User: What chemical problem does a minibinder face at this site on the MoaD family protein from Geoglobus?
Target: MVVIELFATLRERYGKRAEVDARTLEEAVRKACEVFGEEFYREVYEEDGTLRDDRIILINGRNVKDMEKIPELREGDRIAIFPPIAGG
Starting binder: PPSSVSPEEIAILFSLFRKLSPEALQQILELYLAVAEAGDLKSFKRALINYGFSPKEADEAVKILSGMSEEEVREFFAEAMRRVSQ

A model of the two together, with the target as the first chain:
Amino acid sequence: MVVIELFATLRERYGKRAEVDARTLEEAVRKACEVFGEEFYREVYEEDGTLRDDRIILINGRNVKDMEKIPELREGDRIAIFPPIAGG
Amino acid sequence: PPSSVSPEEIAILFSLFRKLSPEALQQILELYLAVAEAGDLKSFKRALINYGFSPKEADEAVKILSGMSEEEVREFFAEAMRRVSQ
Repeated sequence: MVVIELFATLRERYGKRAEVDARTLEEAVRKACEVFGEEFYREVYEEDGTLRDDRIILINGRNVKDMEKIPELREGDRIAIFPPIAGG
Repeated sequence: PPSSVSPEEIAILFSLFRKLSPEALQQILELYLAVAEAGDLKSFKRALINYGFSPKEADEAVKILSGMSEEEVREFFAEAMRRVSQ
């Protein structure tokens, strides 16, 4: 099982967390939609399947944007998803 | 060990964050804590810059915060949120 945690306005709209059995980030997000709702998928992914640029997506505290390749998920991994900082 | 940050550095940090809403401060705290254990402060700096901090301001914030314990960081943000709510 991996844990997906949502923060700020995402937490308010969709919920705080989901636990899913997944081996890839996309699989984890897709399964998390069963908990958060189908609309959640587009908070993370664009229609063409790429990650949205304005999200901060962390796996065990490390941003996927800084990874050469997103690793396979392991039991107990934690995914944190933040929207842009509020305001402005 | 005890904090390696001076009162002057803490004052700089309050000045940097004084215009933010409580909501922005809470989100910044949560982001910092999420990345600090892994040591990935690049994501935190980028988030501050995207919000509107200059690169120099973001560098200063990262430098000061990284010298504080988790408990000190939580106490700072709690006080910062109190100040901006006045």

Expert: It must cover the target's greasy strand residues F7, I56, L58 and F82 while accommodating charged R62 and D66 and a tail, P83 to G88, whose polar groups are all backbone. Burying those groups without partners costs energy. The binder approaches mainly with its second and third helices. All structures and outcomes here are computed, not measured.

User: How does combining A24L, D40E and K42Y change affinity?

Expert: It probably lowers it greatly. Binder D40 originally hydrogen-bonds to the backbone of target N63, while the other two positions only graze the target. The variant has no reliable pose, so no single mutation can be blamed.

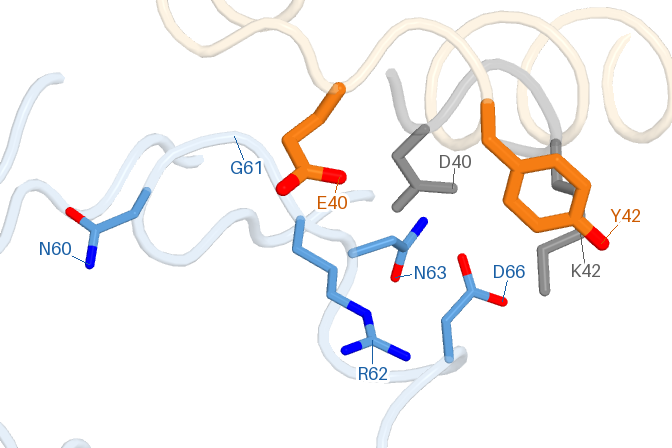
D40E and K42Y near target R62, N63 and D66, with old side chains gray, new ones orange and target residues blue. Each close-up shows one of several predicted models, with close polar atoms joined by dashes; some don't hold up in repeat predictions, and the text doesn't count them.

User: What happens to binding with D40N and Y51M?

Expert: It is predicted to weaken sharply. In the binder's loop, N40 gives up aspartate's contacts with target R62 and N63. In helix 3, M51 keeps target I85 but loses G87. Either loss could matter.

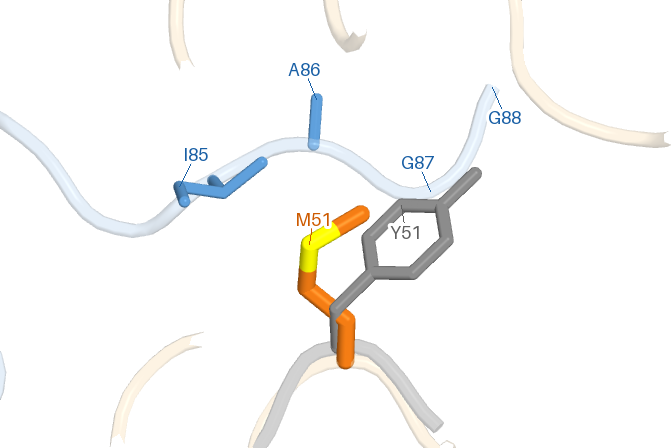
Y51M beside target I85 to G88.

User: Is binding lower or higher after L29S?

Expert: Lower, in the prediction. Neither side chain steadily touches the target, yet binder I28 loses target I85 and other contacts slip. Leucine may support helix 2 from within the binder.

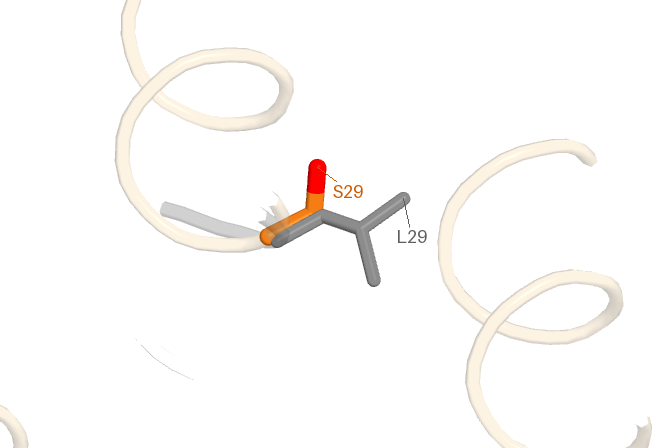
L29S, with no target residue close enough to draw.

User: Would A38N, A47V and Y51H hurt binding?

Expert: Yes, they are predicted to hurt badly. Binder N38 and H51 gain hydrogen bonds to the backbone of target N60 and A86, and V47 rests against target I85. However, binder Q27 loses its bond to target P83. The new bonds may not repay the cost of displacing water.

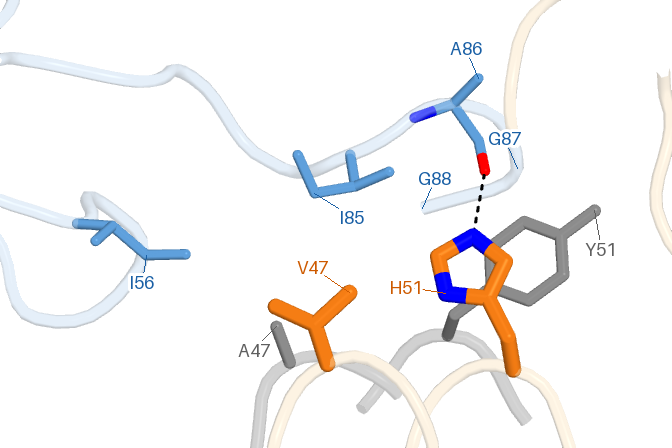
Y51H and A47V near target I56 and I85 to G88.

User: How does A34I change affinity?

Expert: It probably raises it. From helix 2, alanine reaches only target F82, whereas isoleucine contacts F7, L58 and F82. The larger, branched side chain seems to fill out this nonpolar patch. This variant becomes the incumbent, the best so far and the base for further mutations.

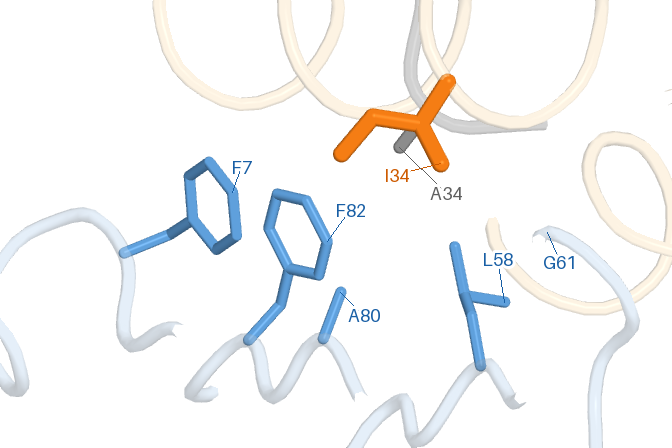
A34I among target F7, L58 and F82.

User: What happens if we go with E30D, K42R and Y51N?

Expert: Predicted binding improves, and all three carry forward. Binder D30 loses glutamate's salt bridge to target R11 but now touches F82 as well as F7. Binder R42 forms a salt bridge with target D66, which lysine hardly reached, despite lying near positive R62. Binder N51 keeps only target I85 of tyrosine's several contacts. The new bridge may help, but credit belongs to the set.

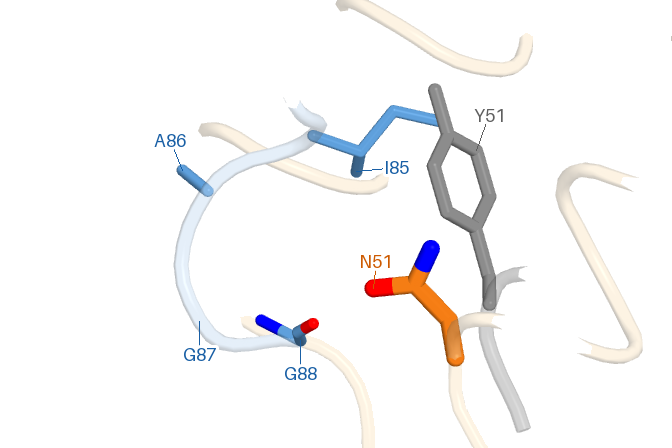
Y51N near target I85 to G88, with the old binder laid onto the new pose.

User: Is binding lower or higher after A24S?

Expert: It is expected to be lower. Both side chains merely brush target I85 and A86, so the contacts don't explain it. Serine's weaker preference for helices might.

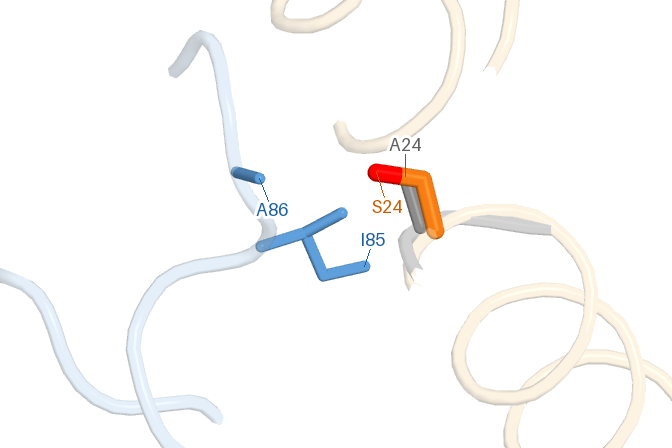
A24S beside target I85 and A86.

User: Would Q27T, S43G and R46K hurt?

Expert: Yes, severely, according to the prediction. Shorter T27 loses glutamine's hydrogen bond to the backbone of target P83 and its contacts with A8 and I85. Binder K46 touches target D66 without arginine's salt bridge. Binder G43 bonds to target N63 and D66 through its backbone, but glycine may loosen helix 3.

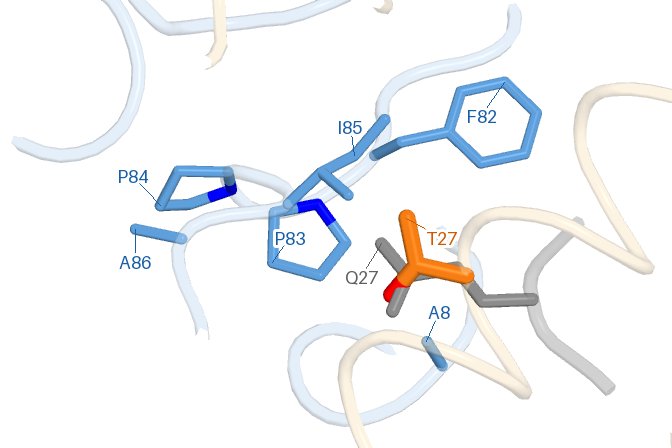
Q27T near target A8 and F82 to A86.

User: How do I28A, D40E and R46G change affinity?

Expert: They probably lower it steeply. Binder A28 no longer reaches target I85, E40 loses aspartate's salt bridge to target R62, and G46 loses the bridge to target D66. Binder R42 also lets go of D66, so several anchors disappear together.

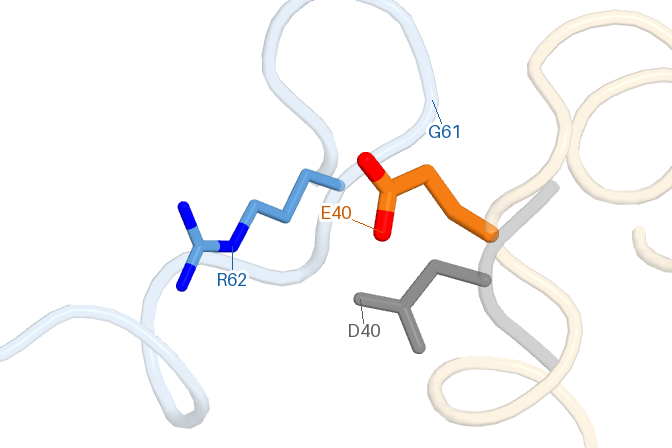
D40E beside target G61 and R62.

User: What happens with A38V?

Expert: Predicted binding is roughly unchanged. Valine sits against target G61 just as alanine does, apparently adding nothing useful. The incumbent keeps alanine.

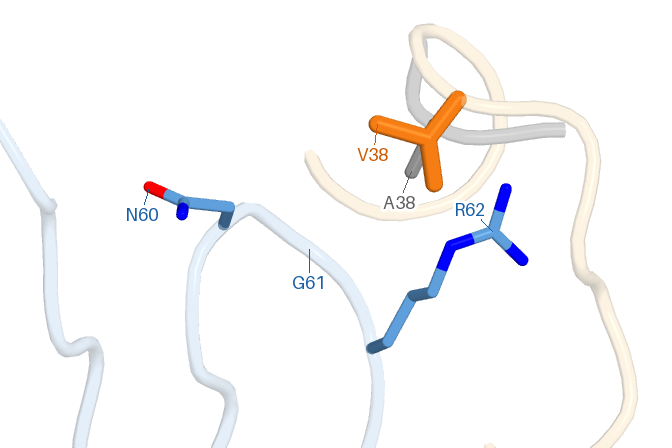
A38V near target N60, G61 and R62.

User: Is binding lower or higher after A11R and L20S?

Expert: Higher, as modelled, making this the incumbent. Neither position, in helix 1 and the following loop, steadily contacts the target before or after. Elsewhere, binder Q27 and N51 gain hydrogen bonds to the backbone of target P84 and I85, respectively, while binder R42 loses its salt bridge. Any benefit is presumably indirect.

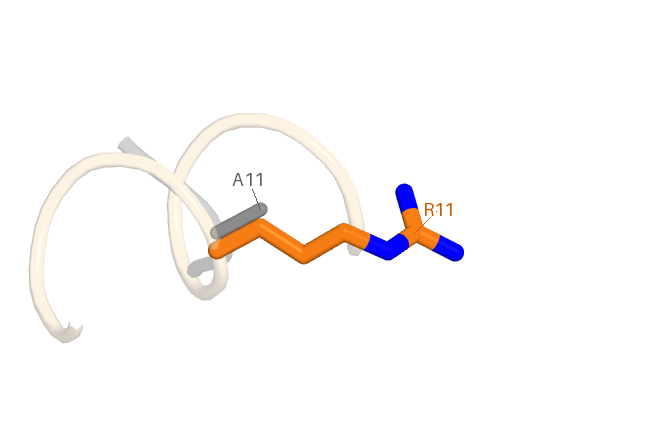
Binder mutation A11R, with no target residue near enough to show.

User: Would I34A, R46K and A47I hurt?

Expert: Yes, a large loss is predicted. Binder A34 gives up target F7 and only skims L58 and F82, undoing the earlier gain, which makes it a likely contributor. Binder K46 keeps the bridge to target D66. Binder I47 settles on target I56, while binder L31 loses that contact.

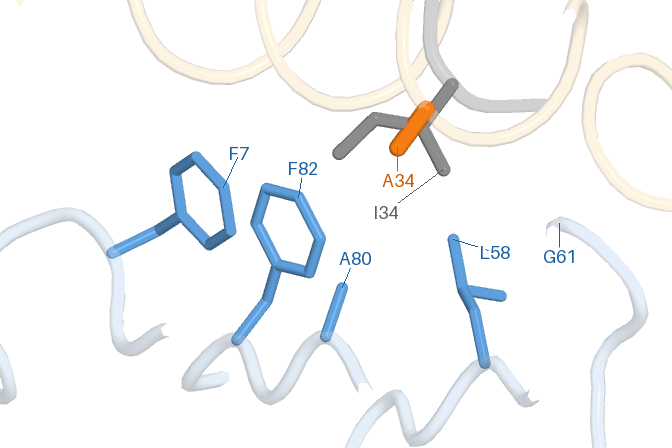
I34A facing target F7, L58 and F82.

User: How do I10V and A47V change affinity?

Expert: They probably lower it. Binder position 10 makes no lasting contact either way. V47 presses on target I56 and I85, which alanine scarcely touches, but binder N51 loses both bonds to the tail's backbone. Extra bulk may displace the tail, though it is never tested alone.

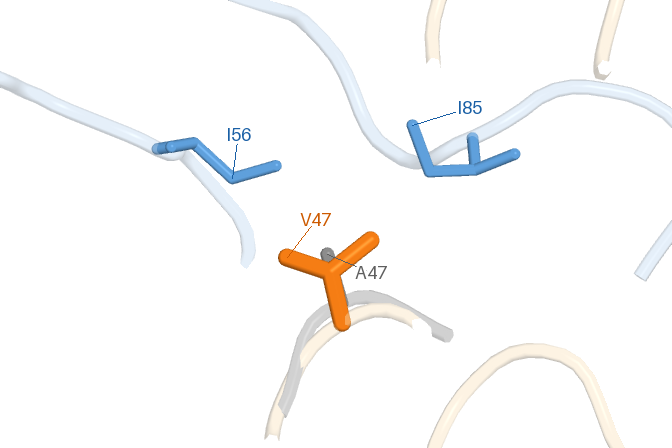
A47V next to target I56 and I85.

User: What happens with E23W and I34M?

Expert: Binding is expected to weaken. Binder W23 spreads over target A8, T9, E12 and A86, where glutamate only grazed A86. M34 keeps target F7 but loses L58 and F82. Added contact at the rim may not compensate for a poorer fit at the centre.

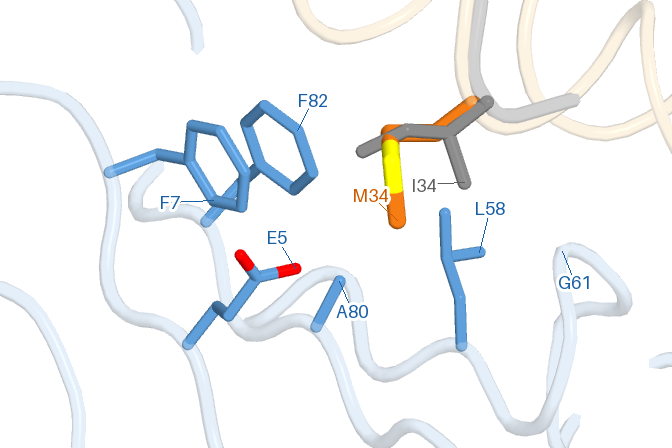
I34M near target F7, L58 and F82.

User: Is binding lower or higher after Q27K?

Expert: Much lower, in the prediction. Lysine still lies against target A8 and I85, but loses the hydrogen bonds to the backbone of P83, P84 and A86. Glutamine's amide can both donate and accept such bonds, whereas lysine only donates and brings a charge that is costly to bury.

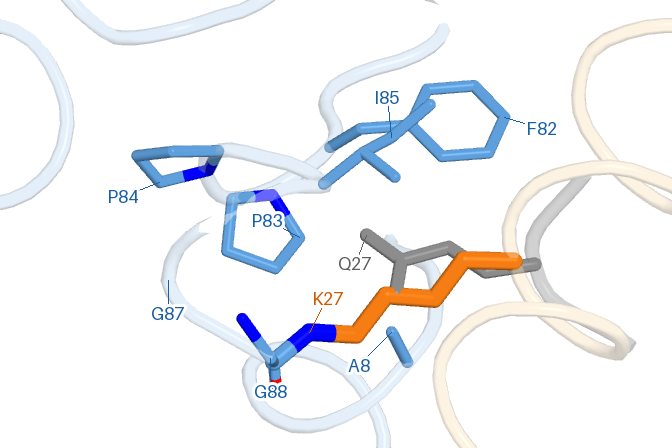
Q27K near target A8 and P83 to I85.

User: Would A38K hurt?

Expert: Yes, it is predicted to hurt. Lysine adds target N60 to alanine's contact with G61, but forms no salt bridge. Since valine is tolerated, the trouble may be length, or positive charge near target R62.

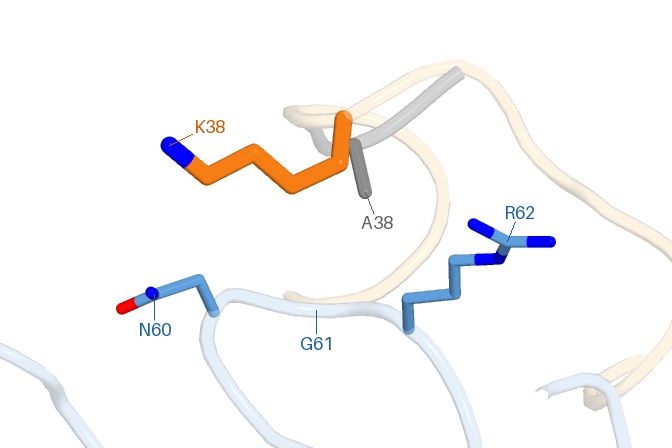
A38K beside target N60, G61 and R62.

User: How do S21T, R42K and N51E change affinity?

Expert: They probably lower it. Binder T21, like serine, only brushes the tail, and K42 retains little of arginine's contact with target D66. Binder E51 trades bonds to the backbone of target I85 and A86 for one to G88, while binder Q27 loses two of its own. Glutamate cannot donate hydrogen bonds as asparagine does, which may shift the tail.

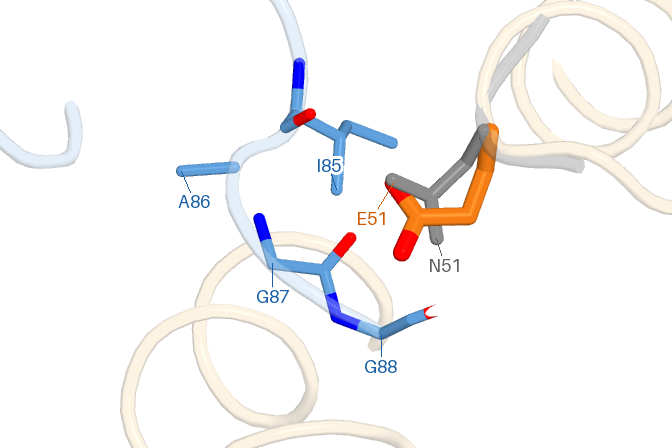
N51E alongside target I85 to G88.

User: Which design is best overall?

Expert: The incumbent carrying A11R, L20S, E30D, A34I, K42R and Y51N. It has a confidently modelled interface and is predicted to bind far better than the start.
Final binder: PPSSVSPEEIRILFSLFRKSSPEALQQILDLYLIVAEAGDLRSFKRALINNGFSPKEADEAVKILSGMSEEEVREFFAEAMRRVSQ

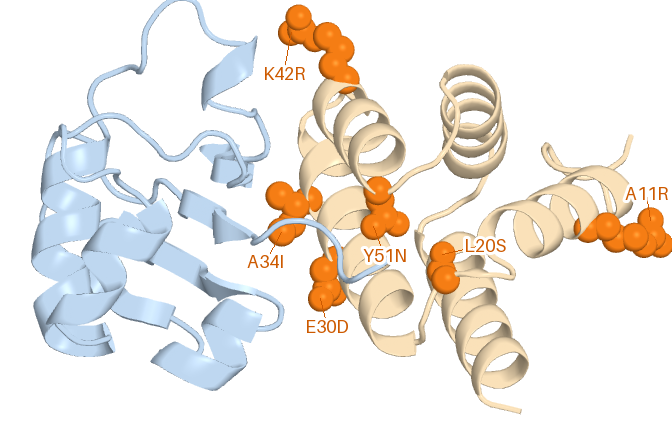
The final complex, target pale blue and binder pale orange, with side chains that differ from the start as orange spheres.

User: So what does this target want from a binder?

Expert: The predictions favor a nonpolar centre, with binder I34 against target F7, L58 and F82, flanked by binder L31 and V35. For the target's tail, they favor the neutral amide of binder Q27 bonding to backbone, with binder I28 against target I85. Positions 27 and 34 have the clearest evidence, from single mutations.

With support only from combined mutations, they also favor binder N51 at the tail, D30 by the aromatic patch, D40 opposite target R62, and R42 and R46 facing target D66. They favor keeping binder positions 38 and, less certainly, 47 small, and avoiding lysine at 27 or 38 and serine at 24 or 29. Above all, they disfavor adding contacts at the expense of the central packing or the hydrogen bonds to the tail.